Designing a nanobody against the molybdopterin biosynthesis protein MoeB

The target was MoeB from Planctomycetota, possibly a single domain of it: MPDRMWNALTIAAVVIAANAGFAAEHTKDTLPQVKEALGNGKAVLVDVREKSEWNEGHLKQATLLPLSDLDSQIRSGAVAKSYAKDKVLYVHCAAGGRCLQAADSLKKAGYDVRPLAQGYDELVKNGFPVAK

The starting nanobody, numbered sequentially rather than by an antibody scheme, was: QVQLVESGGGLVQAGGSLRLSCAASGYTDSIEFIGWFRQAPGKEREGVAAMIPGISTTLYADSVKGRFTISRDKGKNTVYLQMDSLKPEDTATYYCAAELPRRSSGDGLQWGQGTQVTVSS

Backbone model:
Amino acid sequence: MPDRMWNALTIAAVVIAANAGFAAEHTKDTLPQVKEALGNGKAVLVDVREKSEWNEGHLKQATLLPLSDLDSQIRSGAVAKSYAKDKVLYVHCAAGGRCLQAADSLKKAGYDVRPLAQGYDELVKNGFPVAK
Amino acid sequence: QVQLVESGGGLVQAGGSLRLSCAASGYTDSIEFIGWFRQAPGKEREGVAAMIPGISTTLYADSVKGRFTISRDKGKNTVYLQMDSLKPEDTATYYCAAELPRRSSGDGLQWGQGTQVTVSS
Repeated sequence: MPDRMWNALTIAAVVIAANAGFAAEHTKDTLPQVKEALGNGKAVLVDVREKSEWNEGHLKQATLLPLSDLDSQIRSGAVAKSYAKDKVLYVHCAAGGRCLQAADSLKKAGYDVRPLAQGYDELVKNGFPVAK
Repeated sequence: QVQLVESGGGLVQAGGSLRLSCAASGYTDSIEFIGWFRQAPGKEREGVAAMIPGISTTLYADSVKGRFTISRDKGKNTVYLQMDSLKPEDTATYYCAAELPRRSSGDGLQWGQGTQVTVSS
């Protein structure tokens, strides 16, 4: 039987392993700034959704880097082959949540990573072209 | 549709503890991200703690690391934020937010209504 102090400090749910850091907020860069940086080649757009989501529709300018594969692709050097360190990496997902973890991982790998609060549907609504 | 309802906020003295709850109902089988954000008056909303069930990862803002613990009760679809060693700068409205699989139905995360946490010195 847990005592009063342990009940106050003990949570019945399982605590998932602690992590080193968490990007506290999405980028403050505006969507016009994002479009300009993509257009002049100073940034790339990374979609961290899963392949099934990508197959249902994805942005023309994006490359797919599923969050589930991200850490392994960083460790293998595949990310370094795909993305130059001098590029800004704008990261999006479906709704702005998963991109925060992706940004944390890519920042630790040495990238200037800027997670977008806008998810796929909002980016389409704001004029980012959809791939055919 | 997912509905998120926060509870557990209140007034507490510095050094005290609170436990926030976020009850998720409706379409909850495949939440891709669920977490806590906070917004103090005159400041922008910031992430506090989050879980990504698909890769078994938890995230904490540096400002709360070691003091706050996020956890989940899968049986009740409830996410908790245990807040210990509270400081006046933790005063904010705390929001639960979730990312659904595939697409969101709106502009970004699905948000709860918020619960106020006030830490007095």

All structures and binding outcomes here were computed from modeled complexes, not measured.

The first candidate had tryptophan in place of the binder's Phe33, a CDR1 residue that lay against the target's Gly97, Arg98 and Leu100. In this variant, the predicted hold on the target was much stronger. The binder shifted, and Trp33 packed on Gly97, Arg98 and Gln101, forming a hydrogen bond with Gln101. The indole probably helped by combining a broad face with a hydrogen-bond donor. This became the working design.

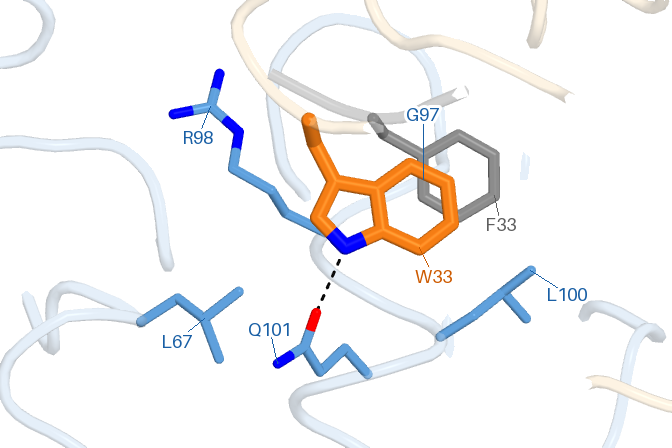
Tryptophan in place of Phe33, with the old side chain gray, the new one orange and target residues, including Arg98 and Gln101, blue. Throughout, dashed lines are the polar contacts of just the one model drawn; the text goes by what most predictions agree on, which may be fewer bonds.

Next came glutamate in place of Asp107 in the binder's CDR3, which sat near the like charge of the target's Glu122. Predicted binding was essentially unchanged. The pose moved and Glu107 made no steady contact, suggesting that an acid here contributed little at either length. Asp107 was retained.

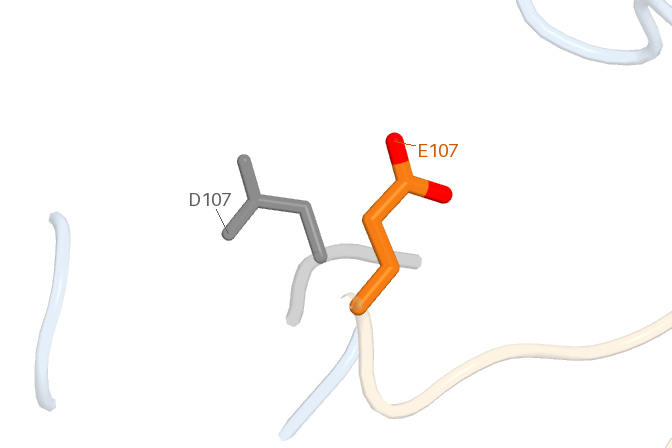
Glutamate in place of Asp107, with the old binder laid onto the new pose and no target residue near enough to draw.

One candidate combined methionine in place of the binder's Trp33 with aspartate in place of its Gly108. The tryptophan engaged the target's Gly97, Arg98 and Gln101, while the CDR3 glycine grazed Ala95 and Ala117. This binder was predicted to fall far short of the working design, and no reliable pose emerged. Losing the indole or adding a charge beside the target's alanines could each have been responsible. Neither mutation was kept.

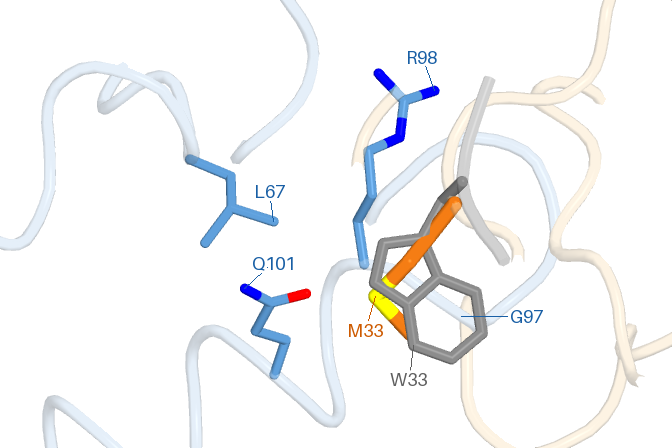
Methionine in place of Trp33, laid onto the earlier pose near the target's Gly97, Arg98 and Gln101.

Serine was then tried in place of the binder's Thr57, a CDR2 residue resting on the target's Ser68. The modeled grip on the target was stronger. In a shifted pose, Ser57 hydrogen-bonded to the target's Gln101 through both backbone and side chain. The binder's Trp33 also gained packing on Leu100 and a hydrogen bond to the Gly97 backbone. Shedding threonine's methyl group may have let the hydroxyl reach its partner. Ser57 joined the working design.

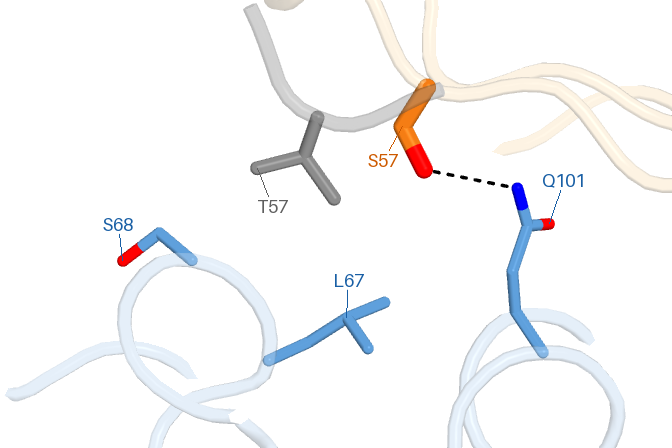
Serine in place of Thr57, beside the target's Leu67, Ser68 and Gln101.

The following candidate had tyrosine in place of that same Ser57, with its hydrogen bonds to the target's Gln101. Computed binding dropped sharply. Tyr57 kept the backbone bond and packed on the target's Leu67, but the side-chain bond was gone. Its hydroxyl, at the end of a bulky ring, was presumably too far out to stand in for serine's. Serine stayed.

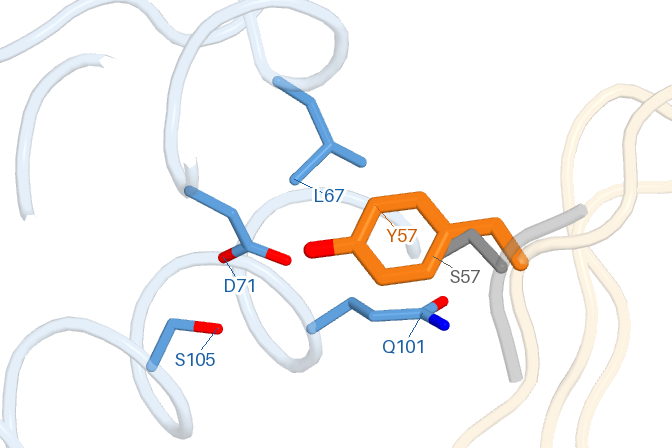
Tyrosine in place of Ser57, near the target's Leu67, Asp71 and Gln101.

In CDR3, isoleucine was put in place of the binder's Leu109, which packed on the target's Ala95 and shared a backbone-to-backbone hydrogen bond with it. The variant performed far below the working design in the prediction and could not be placed with confidence. Isoleucine branches closer to the main chain than leucine, which may have disturbed the backbone pairing. Leucine was kept.

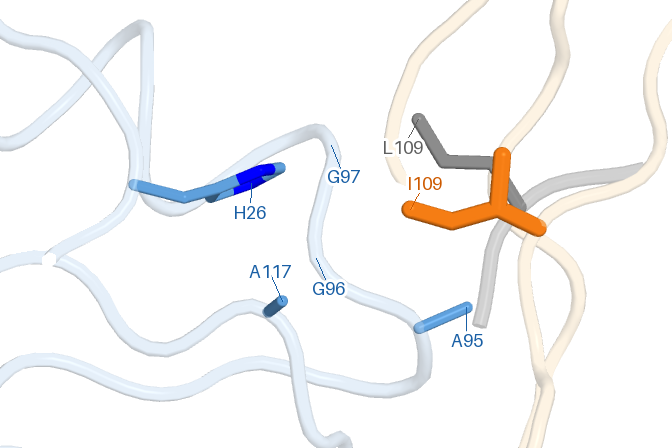
Isoleucine in place of Leu109, laid onto the earlier pose near the target's Ala95, Gly96 and Gly97.

Another candidate had proline in place of the binder's Ala50, a CDR2 residue in light contact with the target's Phe22 and Gln101. Its expected hold was much weaker. Pro50 packed on Gln101, but the pose shifted. The binder's Trp33 lost its Leu100 contact and its bond to the Gly97 backbone, and its Glu44 lost a salt bridge to the target's Lys28. Proline, rigid and lacking a backbone NH, may have distorted the strand. Alanine remained.

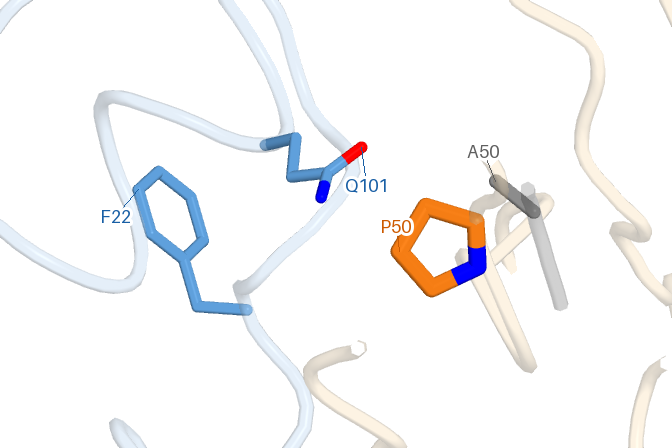
Proline in place of Ala50, beside the target's Phe22 and Gln101.

Histidine was tested in place of the binder's Trp33, which now packed on the target's Gly97, Arg98 and Leu100 and hydrogen-bonded to Gln101 and the Gly97 backbone. Predicted binding fell steeply, leaving no dependable pose. Histidine can also donate a hydrogen bond, so tryptophan's larger, more hydrophobic surface probably mattered as well. Tryptophan was retained.

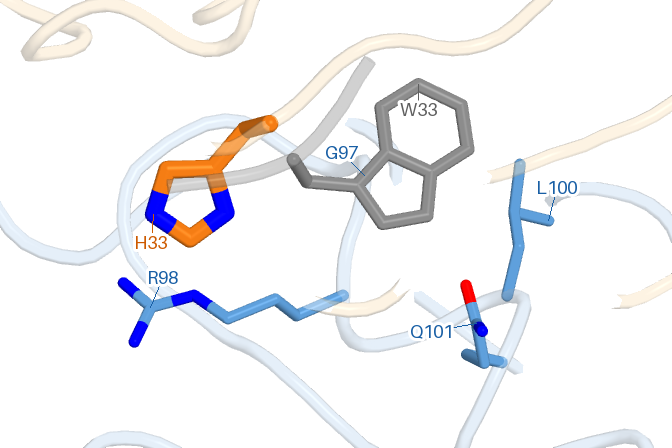
Histidine in place of Trp33, laid onto the earlier pose among the target's Gly97, Arg98, Leu100 and Gln101.

The next candidate paired glutamine in place of the binder's Glu32 with serine in place of its Pro101. In CDR1, Glu32 formed a salt bridge with the target's Arg98 but also lay near its acidic Glu53; in CDR3, Pro101 had no lasting contact. This binder was predicted to outperform the working design. Gln32 still packed on Arg98, and Ser101 brushed the target's Glu53, Ala94 and Arg98. The binder's Ala61 gained a contact with Phe22, although its Trp33 gave up Leu100 and the Gly97 backbone bond. Relief of charge repulsion or a more flexible loop could explain the gain, but neither mutation was tested alone. Both were carried forward.

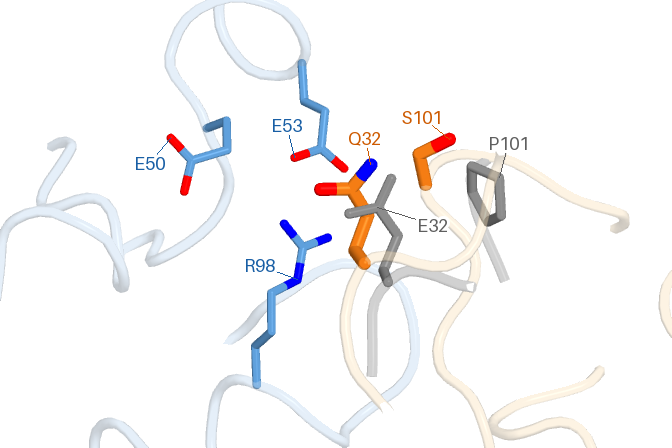
Glutamine in place of Glu32 and serine in place of Pro101, near the target's Glu50, Glu53 and Arg98.

Leucine was then placed at the binder's CDR3 position 105, where serine only skimmed the target's Lys125. The modeled hold was far weaker, and the binder found no convincing pose. So faint a contact did not explain the loss, though a hydrophobic group may have suited the charged surroundings poorly. Serine stayed.

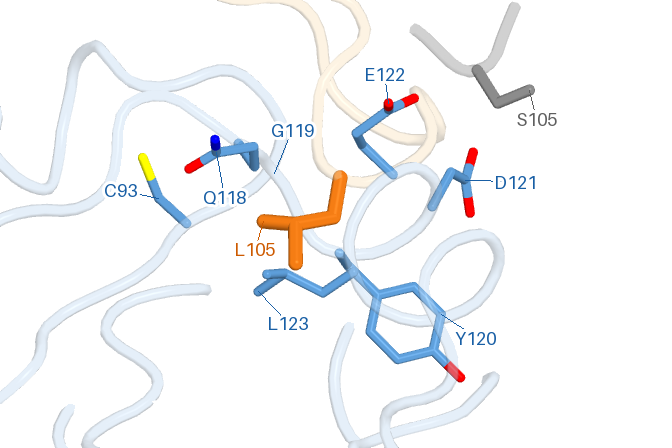
Leucine in place of Ser105, laid onto the earlier pose near the target's Tyr120, Asp121 and Glu122.

Leucine in place of Ser105, beside the target's Lys125, was also combined with glycine in place of the binder's Ser56, a CDR2 residue with no steady contact. Computed binding was greatly reduced, again without a trustworthy pose. Leucine alone had done as much, so the result showed only that glycine did not rescue it. Both were discarded.

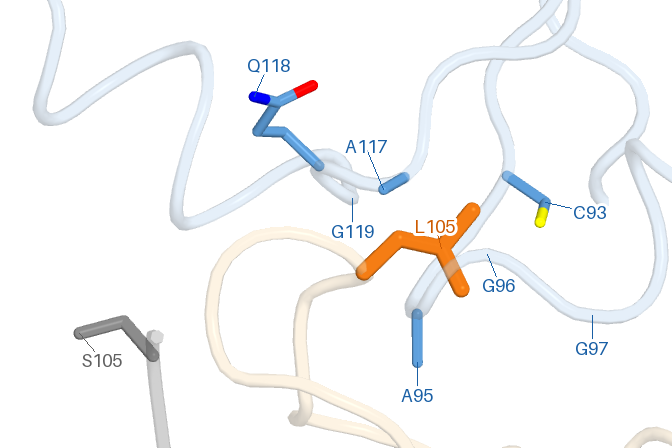
Leucine in place of Ser105 in the double variant, laid onto the earlier pose near the target's Ala95, Ala117 and Gln118.

A further candidate had valine in place of the binder's Ser105, at the same fringe contact with the target's Lys125. It was predicted to do far worse than the working design, and its placement was uncertain. Since valine fared like the larger leucine, the loop may have needed serine's polarity, small size or backbone preferences. Serine was again kept.

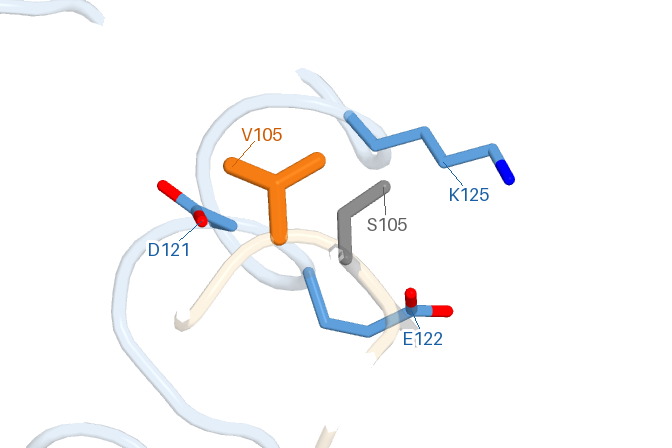
Valine in place of Ser105, laid onto the earlier pose near the target's Asp121, Glu122 and Lys125.

Glutamine was tried in place of the binder's Glu99. This CDR3 residue nestled against the target from Cys93 to Arg98, hydrogen-bonded to the backbone of Ala94, Ala95, Gly97 and Arg98, and formed a salt bridge with Arg98. The expected hold was much weaker, and no credible pose was obtained. Glutamine has nearly the same shape, so the carboxylate was probably essential: it pairs with arginine, and both its oxygens can accept bonds from backbone NH groups. Glutamate remained.

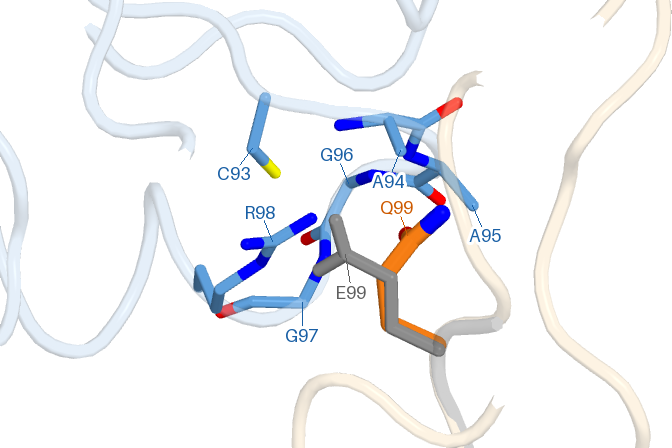
Glutamine in place of Glu99, laid onto the earlier pose beside the target's Cys93 to Arg98.

Another candidate joined threonine in place of the binder's Ile52 with glycine in place of its Ser56, both in CDR2. Ile52 packed on the target's Leu67, while Ser56 had no regular partner. Predicted binding was much reduced. Thr52 only grazed Leu67 and Gln101, and Gly56 made no steady contact. As the pose shifted, the binder's framework lost packing on the target's Leu100 and Ala20 and a backbone bond to Phe22. Poorer hydrophobic packing was a plausible cause, but a looser loop could not be excluded. Neither mutation was adopted.

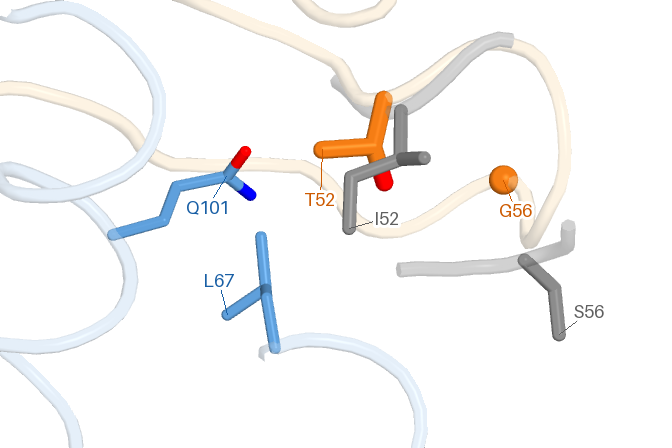
Threonine in place of Ile52 and glycine in place of Ser56, with the target's Leu67 and Gln101.

Leucine was then put in place of the binder's Ser57, still hydrogen-bonded to the target's Gln101. The variant trailed the working design by a wide predicted margin and had no well-defined pose. Leucine's side chain cannot form that bond, and the result agreed with threonine and tyrosine in suggesting a preference for a very small polar residue. Serine was kept.

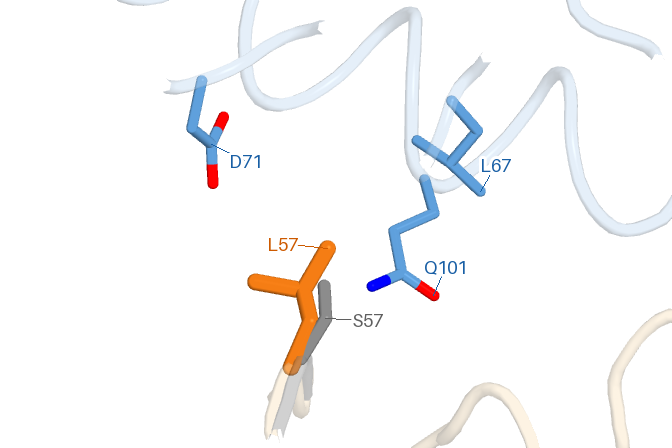
Leucine in place of Ser57, laid onto the earlier pose near the target's Leu67, Asp71 and Gln101.

The best design overall carried Gln32, Trp33, Ser57 and Ser101. It had a confidently modeled interface and was predicted to bind far better than the starting nanobody. Its sequence was: QVQLVESGGGLVQAGGSLRLSCAASGYTDSIQWIGWFRQAPGKEREGVAAMIPGISSTLYADSVKGRFTISRDKGKNTVYLQMDSLKPEDTATYYCAAELSRRSSGDGLQWGQGTQVTVSS

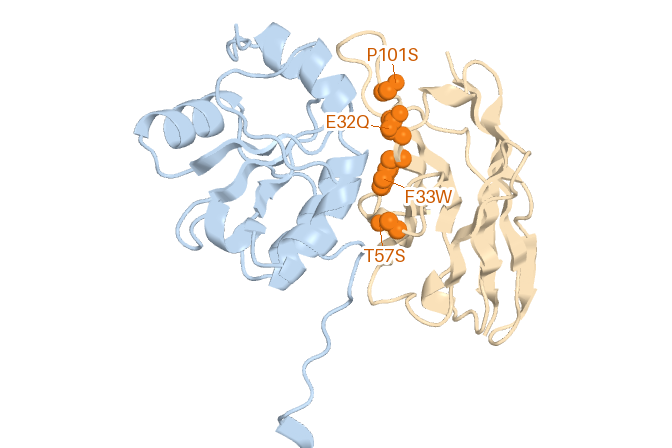
The final complex, with the target pale blue, the binder pale orange and the mutated side chains as orange spheres.

The predictions favored a binder anchored on the target's Cys93 to Gln101 stretch. This called for a carboxylate at binder position 99 to engage the backbone and Arg98, a large hydrogen-bonding aromatic at 33, a small hydroxyl at 57 facing Gln101, and leucine at 109 against Ala95. Glutamine at 32 and serine at 101 were favored as a pair. The model also drew support from the binder's Ile52 on the target's Leu67, its Phe37 and Leu59 around Phe22, and its Glu44 paired with Lys28.

The predictions argued against neutralizing the binder's Glu99, shrinking Trp33, enlarging Ser57, branching residue 109 near the backbone, or introducing proline at 50 or hydrophobic residues at 105. Even lightly contacting positions could be costly to change.